Substitutions in a nanobody directed at a phage tail protein

The target was a phage tail protein from Rhodospirillales, possibly a single domain of it.

Target sequence: MAKPIGGTCYFKVDGVQLELASDDVTIDIQATEKKGVVAGYYTESDCIPSIEGEFVVPRSFPMQKILRMDNGTITVELKSGLTASLSGAYLADRAPVEGGKGTIKMKFEGTRGEWL

Starting nanobody, numbered sequentially along the chain: QVQLQESGGGLVMTGGSLRLSCAVSGRTGNIPQTAWFRQAPGKEREFVSGMNWLDDTTYSADSVKDRFTISRDKTKNTVYLQMNSLKPEDTAVYYCAATYKFVLRFDKLGSLVDYWGQGTQVTVSS

Modelled complex:
């Protein structure tokens, strides 16, 4: 069984660091492949840039701020220092908070993804 | 529209070495991860080794981490798997895989692969 790449990463929503419940983070900000559709123009694929993770939900968790966010900035800094950025970010989907674990899975989508 | 073509498989004796190559062609910009998987007869496909193209971080399954090394030629979009100290249990079809998604856990990469190669056979004889 393959081991995860492990290690800490820093997941921030509008500068507020969230506590990850696991290393189960998916960064899909390079999902588009540019295709030419007419001379001088191209379209990207239909995939919306996204970042998904599972988070610990303590009392101080900024749930209402996240739910209301419609043009936020998500950053994920990997152990290596490499950082993903998602701008124009909003919460696209979430699981119910699991009462036995105190965690929530959330998917953020945005208008532009970039590796810094 | 990414194509993956493996080469370098073959028959080798226990203790020997092979180097697999995976040529990545087509519209290859922005592919952040590639990996090698293998499938032995009667078994499920399993992760072998993976590489993040953005910072060259690599990861390998515990069963091979001291013997197999993934690398790439940055100028040719070619990924390599150097396999040393080969054992009969390494006998399998080896597949190159690529994805536009970046995951921190390579054990989940298989369900997220966008492109698979056709595979190359590696046979390790006693």
């Amino acid at each position: 069984m393959a081991k995860p790449i492990g290690g800490t990463c820093y997941f921030k929503v509008d500068g507020v660091q969230l506590e990850l419940a696991s290393d189960d983070v998916t960064i899909d900000i390079q999902a588009t492949e540019k295709k030419g559709v007419v001379a001088g123009y191209y379209t990207e694929s239909d995939c919306i840039p996204s970042i998904e993770g599972e988070f610990v939900v303590p009392r101080s968790f900024p749930m209402q701020k996240i739910l209301r966010m419609d043009n936020g900035t998500i950053t994920v800094e990997l152990k290596s220092g490499l950082t993903a950025s998602l701008s124009g970010a909003y919460l696209a989907d979430r699981a119910p908070v699991e009462g036995g674990k105190g965690t929530i899975k959330m998917k953020f989508e945005g208008t532009r993804g970039e590796w810094l | 529209q990414v194509q993956l073509q493996e080469s370098g498989g073959g028959l080798v004796m226990t203790g020997g070495s092979l180097r697999l190559s995976c040529a990545v062609s087509g519209r290859t910009g922005n592919i952040p991860q590639t990996a090698w998987f293998r499938q032995a007869p009667g078994k499920e496909r399993e992760f072998v080794s993976g590489m993040n193209w953005l910072d060259d971080t690599t990861y390998s399954a515990d069963s091979v981490k001291d013997r197999f090394t993934i690398s790439r030629d940055k100028t040719k979009n070619t990924v390599y798997l150097q396999m040393n100290s080969l054992k009969p249990e390494d006998t399998a079809v080896y597949y190159c895989a690529a994805t536009y998604k970046f995951v921190l856990r390579f054990d989940k990469l298989g369900s997220l692969v966008d492109y698979w190669g056709q595979g190359t056979q590696v046979t390790v004889s006693s």

All structures and changes in binding described here came from computation, not from measurement.

The first trial changed asparagine 30 to serine in CDR1 of the starting design, which served as the initial template but could not be placed reliably on the target. The substitution was predicted to be neutral with respect to affinity. The variant had no dependable binding mode either, and the template was retained.

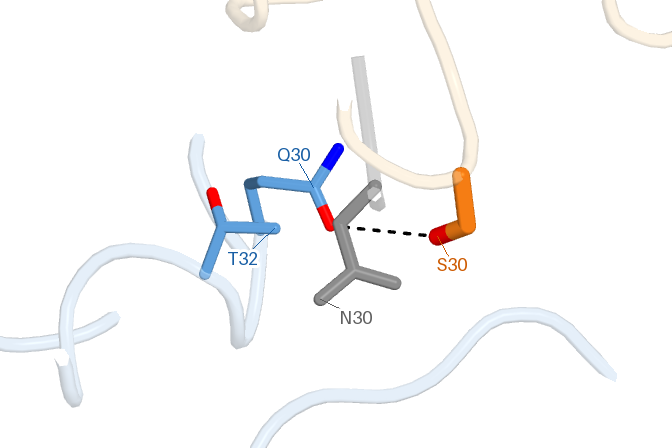
Asparagine 30 to serine near target Gln30 and Thr32, with the old side chain in gray, the new one in orange and target residues in blue. In every panel, a dashed line is a polar contact in that particular model; some don't hold up in repeat predictions, and the text doesn't count them.

The second trial changed arginine 105 to asparagine in CDR3, where contacts were likewise undefined. This was expected to strengthen the complex, and the variant became the template. The binder now had a credible placement, with Asn105 packed against target Asp23 and hydrogen-bonded to Asp24. A short, neutral amide may have fitted beside these carboxylates better than the long arginine, despite the latter's complementary charge.

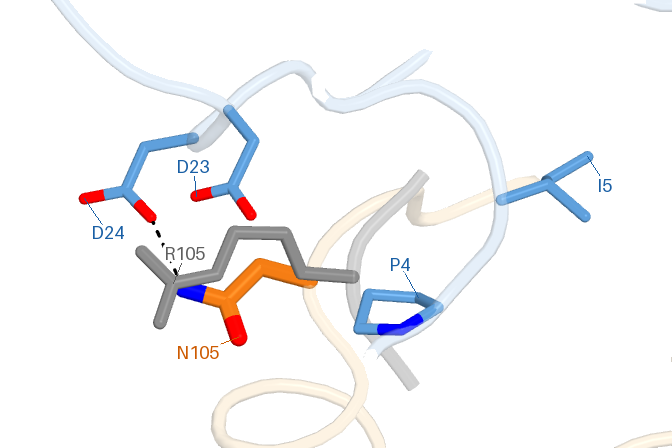
Arginine 105 to asparagine, with target Pro4, Ile5, Asp23 and Asp24.

Next, leucine 104 was changed to arginine. This CDR3 leucine had packed against target Val25 and shared a main-chain hydrogen bond with it. Predicted affinity was severely compromised, and the substitution was discarded. No reliable placement remained, perhaps because a charged group was costly to bury beside the valine.

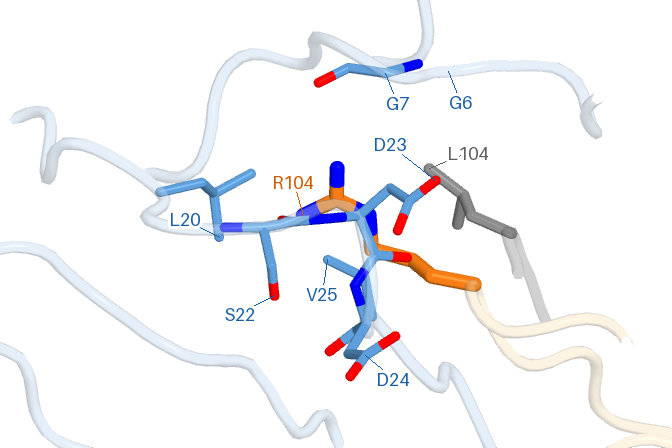
Leucine 104 to arginine, overlaid on the template's pose, with target Leu20 and Ser22 to Val25.

Asparagine 105, which lay against target Asp23 and hydrogen-bonded to Asp24, was then changed to aspartate. The variant ended up a far weaker binder in the prediction and was dropped. Its position on the target became uncertain. Aspartate resembles asparagine in shape, but lacks the donor group and would probably be repelled by the target's aspartates.

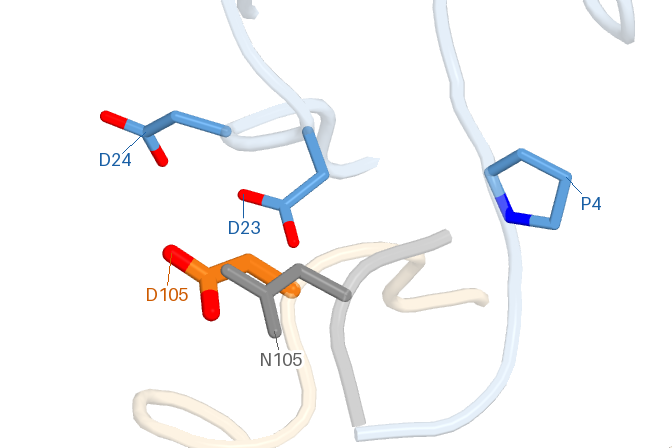
Asparagine 105 to aspartate, with target Pro4, Asp23 and Asp24.

The fifth trial changed lysine 101 to histidine, at a CDR3 position that rested on target Asp28. Relative to the template, this variant was modelled as a much weaker binder and was not kept. It had no well-defined binding mode. The shorter, largely uncharged histidine presumably could not reproduce lysine's reach toward an acidic neighbor.

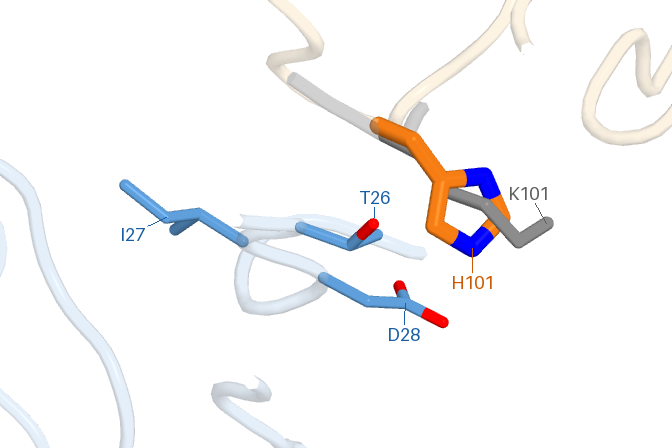
Lysine 101 to histidine, overlaid on the template's pose, with target Thr26, Ile27 and Asp28.

Phenylalanine 102 was changed to proline. This CDR3 residue had made a main-chain hydrogen bond with target Ile27 and packed against Ile27, Leu78 and Trp115. Computed affinity turned out far lower, and the template stood. The variant could not be placed with confidence. Proline lacks both the aromatic ring and the backbone NH, so it probably disrupted hydrophobic packing and strand pairing together.

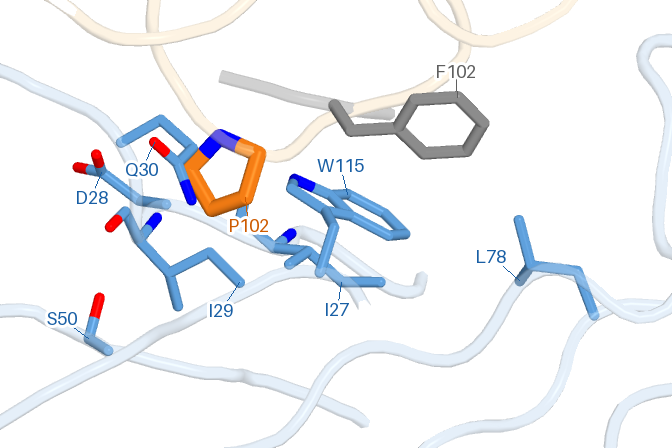
Phenylalanine 102 to proline, overlaid on the template's pose, with target Ile27, Leu78 and Trp115.

The seventh trial changed leucine 112 to proline, at a CDR3 position that only grazed target Thr26. The substitution reduced predicted affinity and was rejected. The binding mode was again uncertain. So marginal a contact hardly explained the result, and proline may instead have distorted the loop.

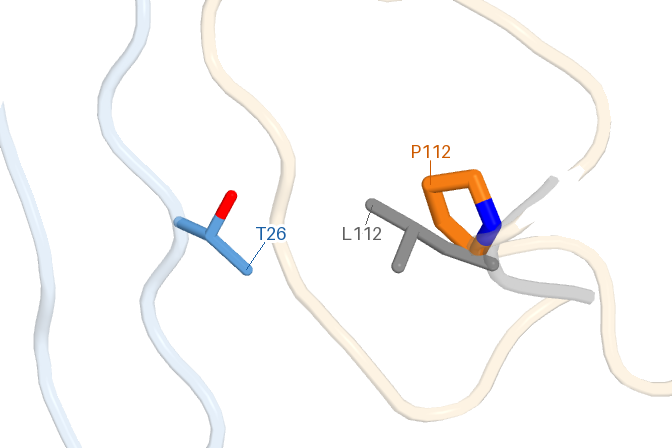
Leucine 112 to proline, with target Thr26.

Phenylalanine 106, a CDR3 residue with no persistent target contact, was changed to tyrosine. This was expected to leave the complex about as strong as before, and it was not adopted. The tyrosine also made no lasting contact. Elsewhere, binder Arg27 gained a salt bridge to target Glu33, without evident benefit.

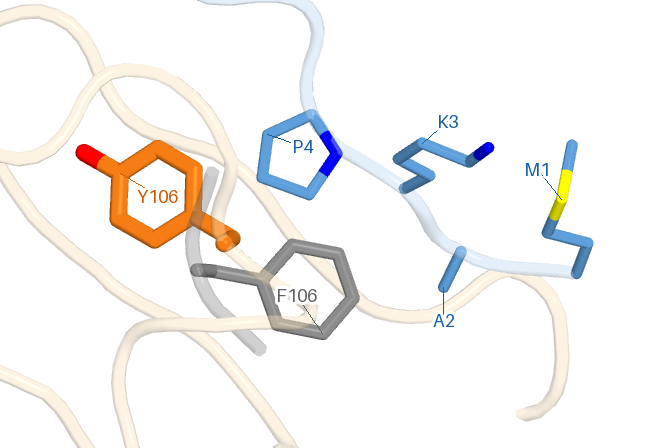
Phenylalanine 106 to tyrosine, with target Met1 to Pro4.

Valine 103, in light contact with target Val25 and Thr26 from CDR3, was then changed to threonine. Predicted affinity was essentially unaltered, and valine was retained. Thr103 hydrogen-bonded to the backbone of target Val25, but the binder shifted, and its Asn105 and Lys108 lost, respectively, a hydrogen bond and packing with target Asp24. The gain and the losses may have cancelled.

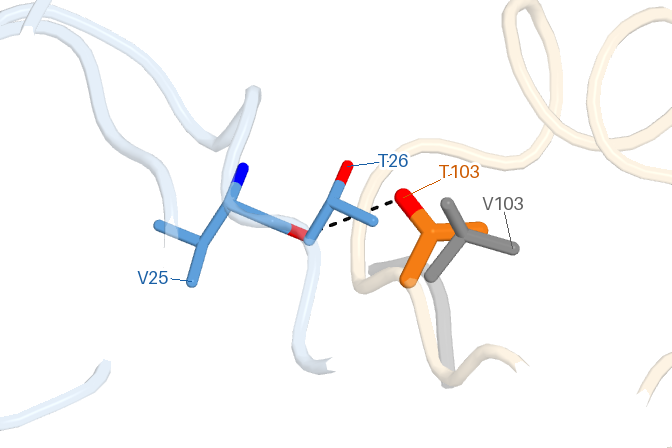
Valine 103 to threonine, with target Val25 and Thr26.

The tenth trial changed leucine 54 to arginine in CDR2, where the leucine packed against target Leu82 and Trp115. The resulting nanobody was predicted to bind far more weakly and was set aside. It had no trustworthy placement. A long, charged side chain was probably a poor match for this nonpolar patch.

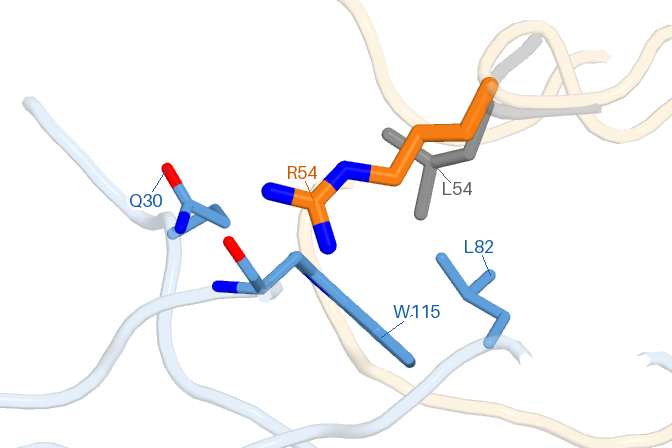
Leucine 54 to arginine, overlaid on the template's pose, with target Gln30, Leu82 and Trp115.

Phenylalanine 106, still without a stable target contact, was next changed to tryptophan. This variant was modelled as a stronger binder than the template and replaced it. Trp106 made no persistent contact itself, but the binder shifted and its Leu104 came to pack against target Cys9. The effect therefore seemed indirect, perhaps arising from the larger ring's influence on the shape of CDR3.

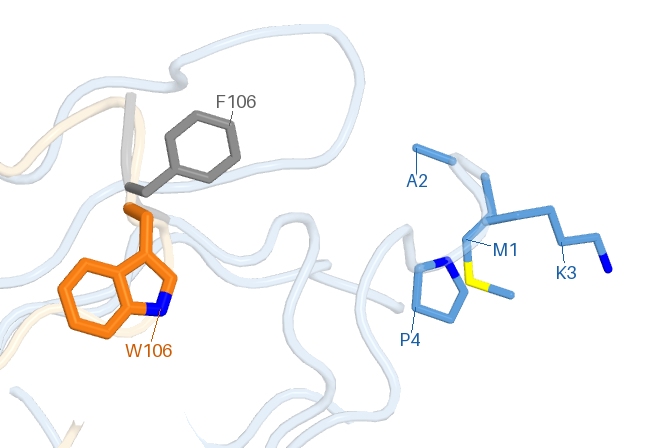
Phenylalanine 106 to tryptophan, with target Met1 to Pro4.

Tyrosine 100, which brushed target Gln30 from CDR3, was changed to phenylalanine. Computed affinity was about the same afterwards, and the template was kept. Phe100 made the same faint contact, suggesting that the hydroxyl contributed little.

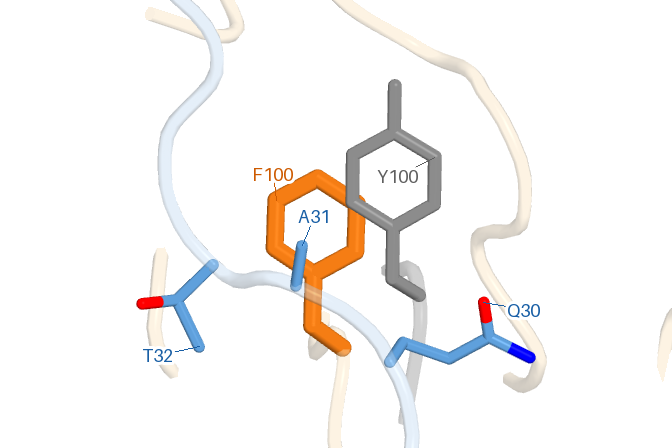
Tyrosine 100 to phenylalanine, with target Gln30, Ala31 and Thr32.

The thirteenth trial changed lysine 108 to proline. This CDR3 lysine had packed against target Asp24 and formed a salt bridge with it. The substitution sharply reduced predicted affinity and was not carried forward. No reliable binding mode remained. Loss of the charge pair and constraint of the backbone were both plausible causes.

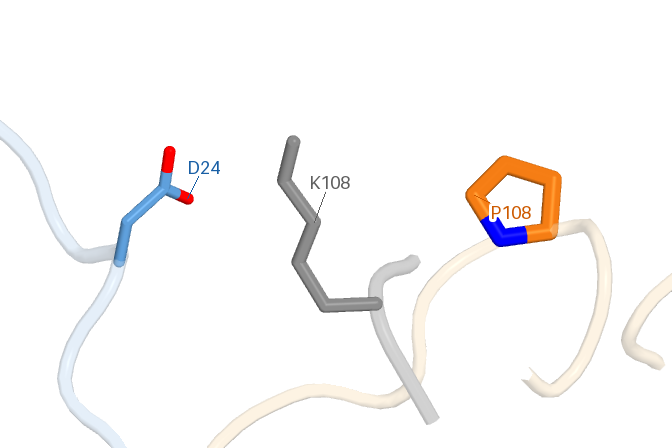
Lysine 108 to proline, overlaid on the template's pose, with target Asp24.

Proline 32, a CDR1 residue at the margin of contact with target Gln30, was changed to valine. This was expected to strengthen the complex greatly, and the variant became the template. Val32 packed against target Gln30, and binder Asn30 gained a hydrogen bond to that residue's backbone. As the binder shifted, its Leu104 lost contact with target Cys9 and its Lys108 stopped packing against target Asp24. Removing the proline's constraint may have let CDR1 settle against the target.

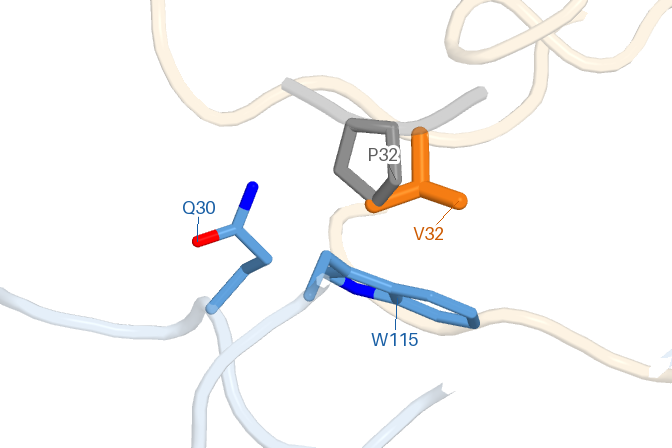
Proline 32 to valine, with target Gln30 and Trp115.

Leucine 54, packed against target Leu82 and Trp115, was then changed to phenylalanine. Predicted affinity was heavily compromised, and leucine was retained. Phe54 touched the same residues, so the contacts did not explain the loss. Together with the arginine variant, the result suggested that the site was selective for size and shape as well as hydrophobicity.

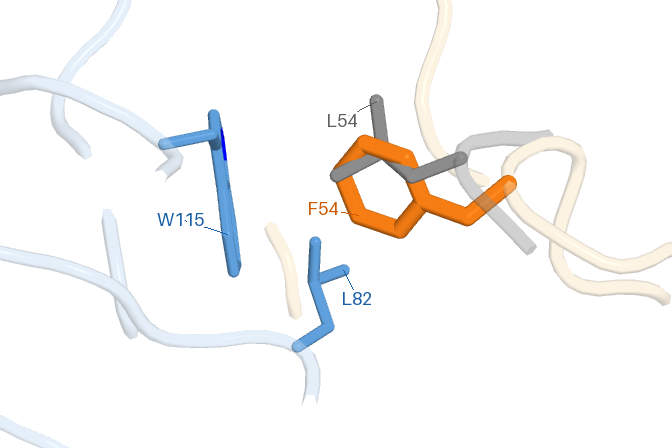
Leucine 54 to phenylalanine, with target Leu82 and Trp115.

The sixteenth trial changed tyrosine 100, now packed against target Gln30 and Ala31, to proline. The variant was predicted to bind much as the template did and was not adopted. Pro100 only grazed target Gln30, implying that the aromatic packing was dispensable.

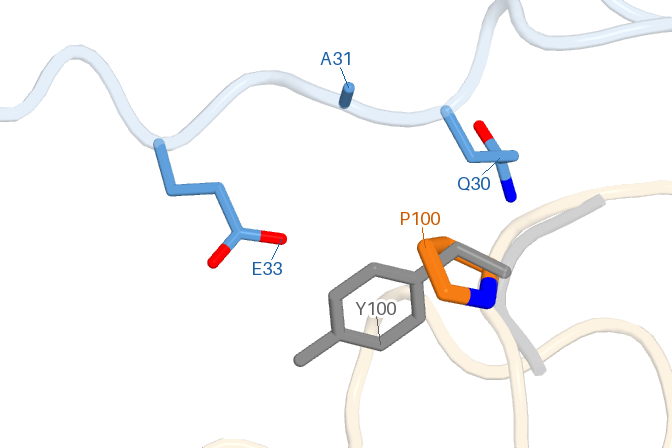
Tyrosine 100 to proline, with target Gln30, Ala31 and Glu33.

The best design thus combined arginine 105 to asparagine, phenylalanine 106 to tryptophan and proline 32 to valine. It had a confidently modelled interface and was predicted to bind far better than the starting nanobody.

Final sequence: QVQLQESGGGLVMTGGSLRLSCAVSGRTGNIVQTAWFRQAPGKEREFVSGMNWLDDTTYSADSVKDRFTISRDKTKNTVYLQMNSLKPEDTAVYYCAATYKFVLNWDKLGSLVDYWGQGTQVTVSS

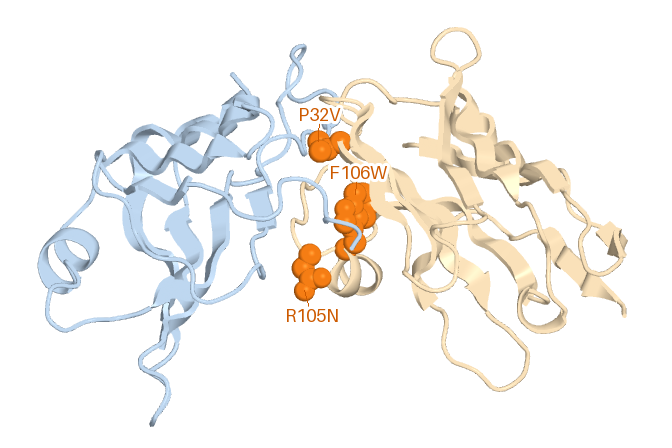
The final complex, with the target in pale blue, the binder in pale orange and side chains differing from the start as orange spheres.

Overall, the predictions favored a CDR3 that paired its backbone with the target, through binder Phe102 with Ile27, Leu104 with Val25 and Asn105 with Asp23. Hydrophobic side chains suited this pairing, with binder Phe102 against target Ile27, Leu78 and Trp115, and binder Leu104 against target Val25. The acidic residues alongside favored lysine at binder position 101, near target Asp28, lysine at 108, bridging to Asp24, and a small neutral amide at 105. In CDR2, leucine was preferred at 54 against target Leu82 and Trp115, while binder Asp55 hydrogen-bonded to target Ser80 but was never varied. In CDR1, Val32 and Asn30 engaged target Gln30. Tryptophan was favored at binder position 106 without lasting contact, and positions 100 and 103 tolerated the substitutions tried. The predictions argued against arginine at binder positions 54, 104 and 105, aspartate at 105, phenylalanine at 54, histidine at 101, and proline at 32, 102, 108 and 112.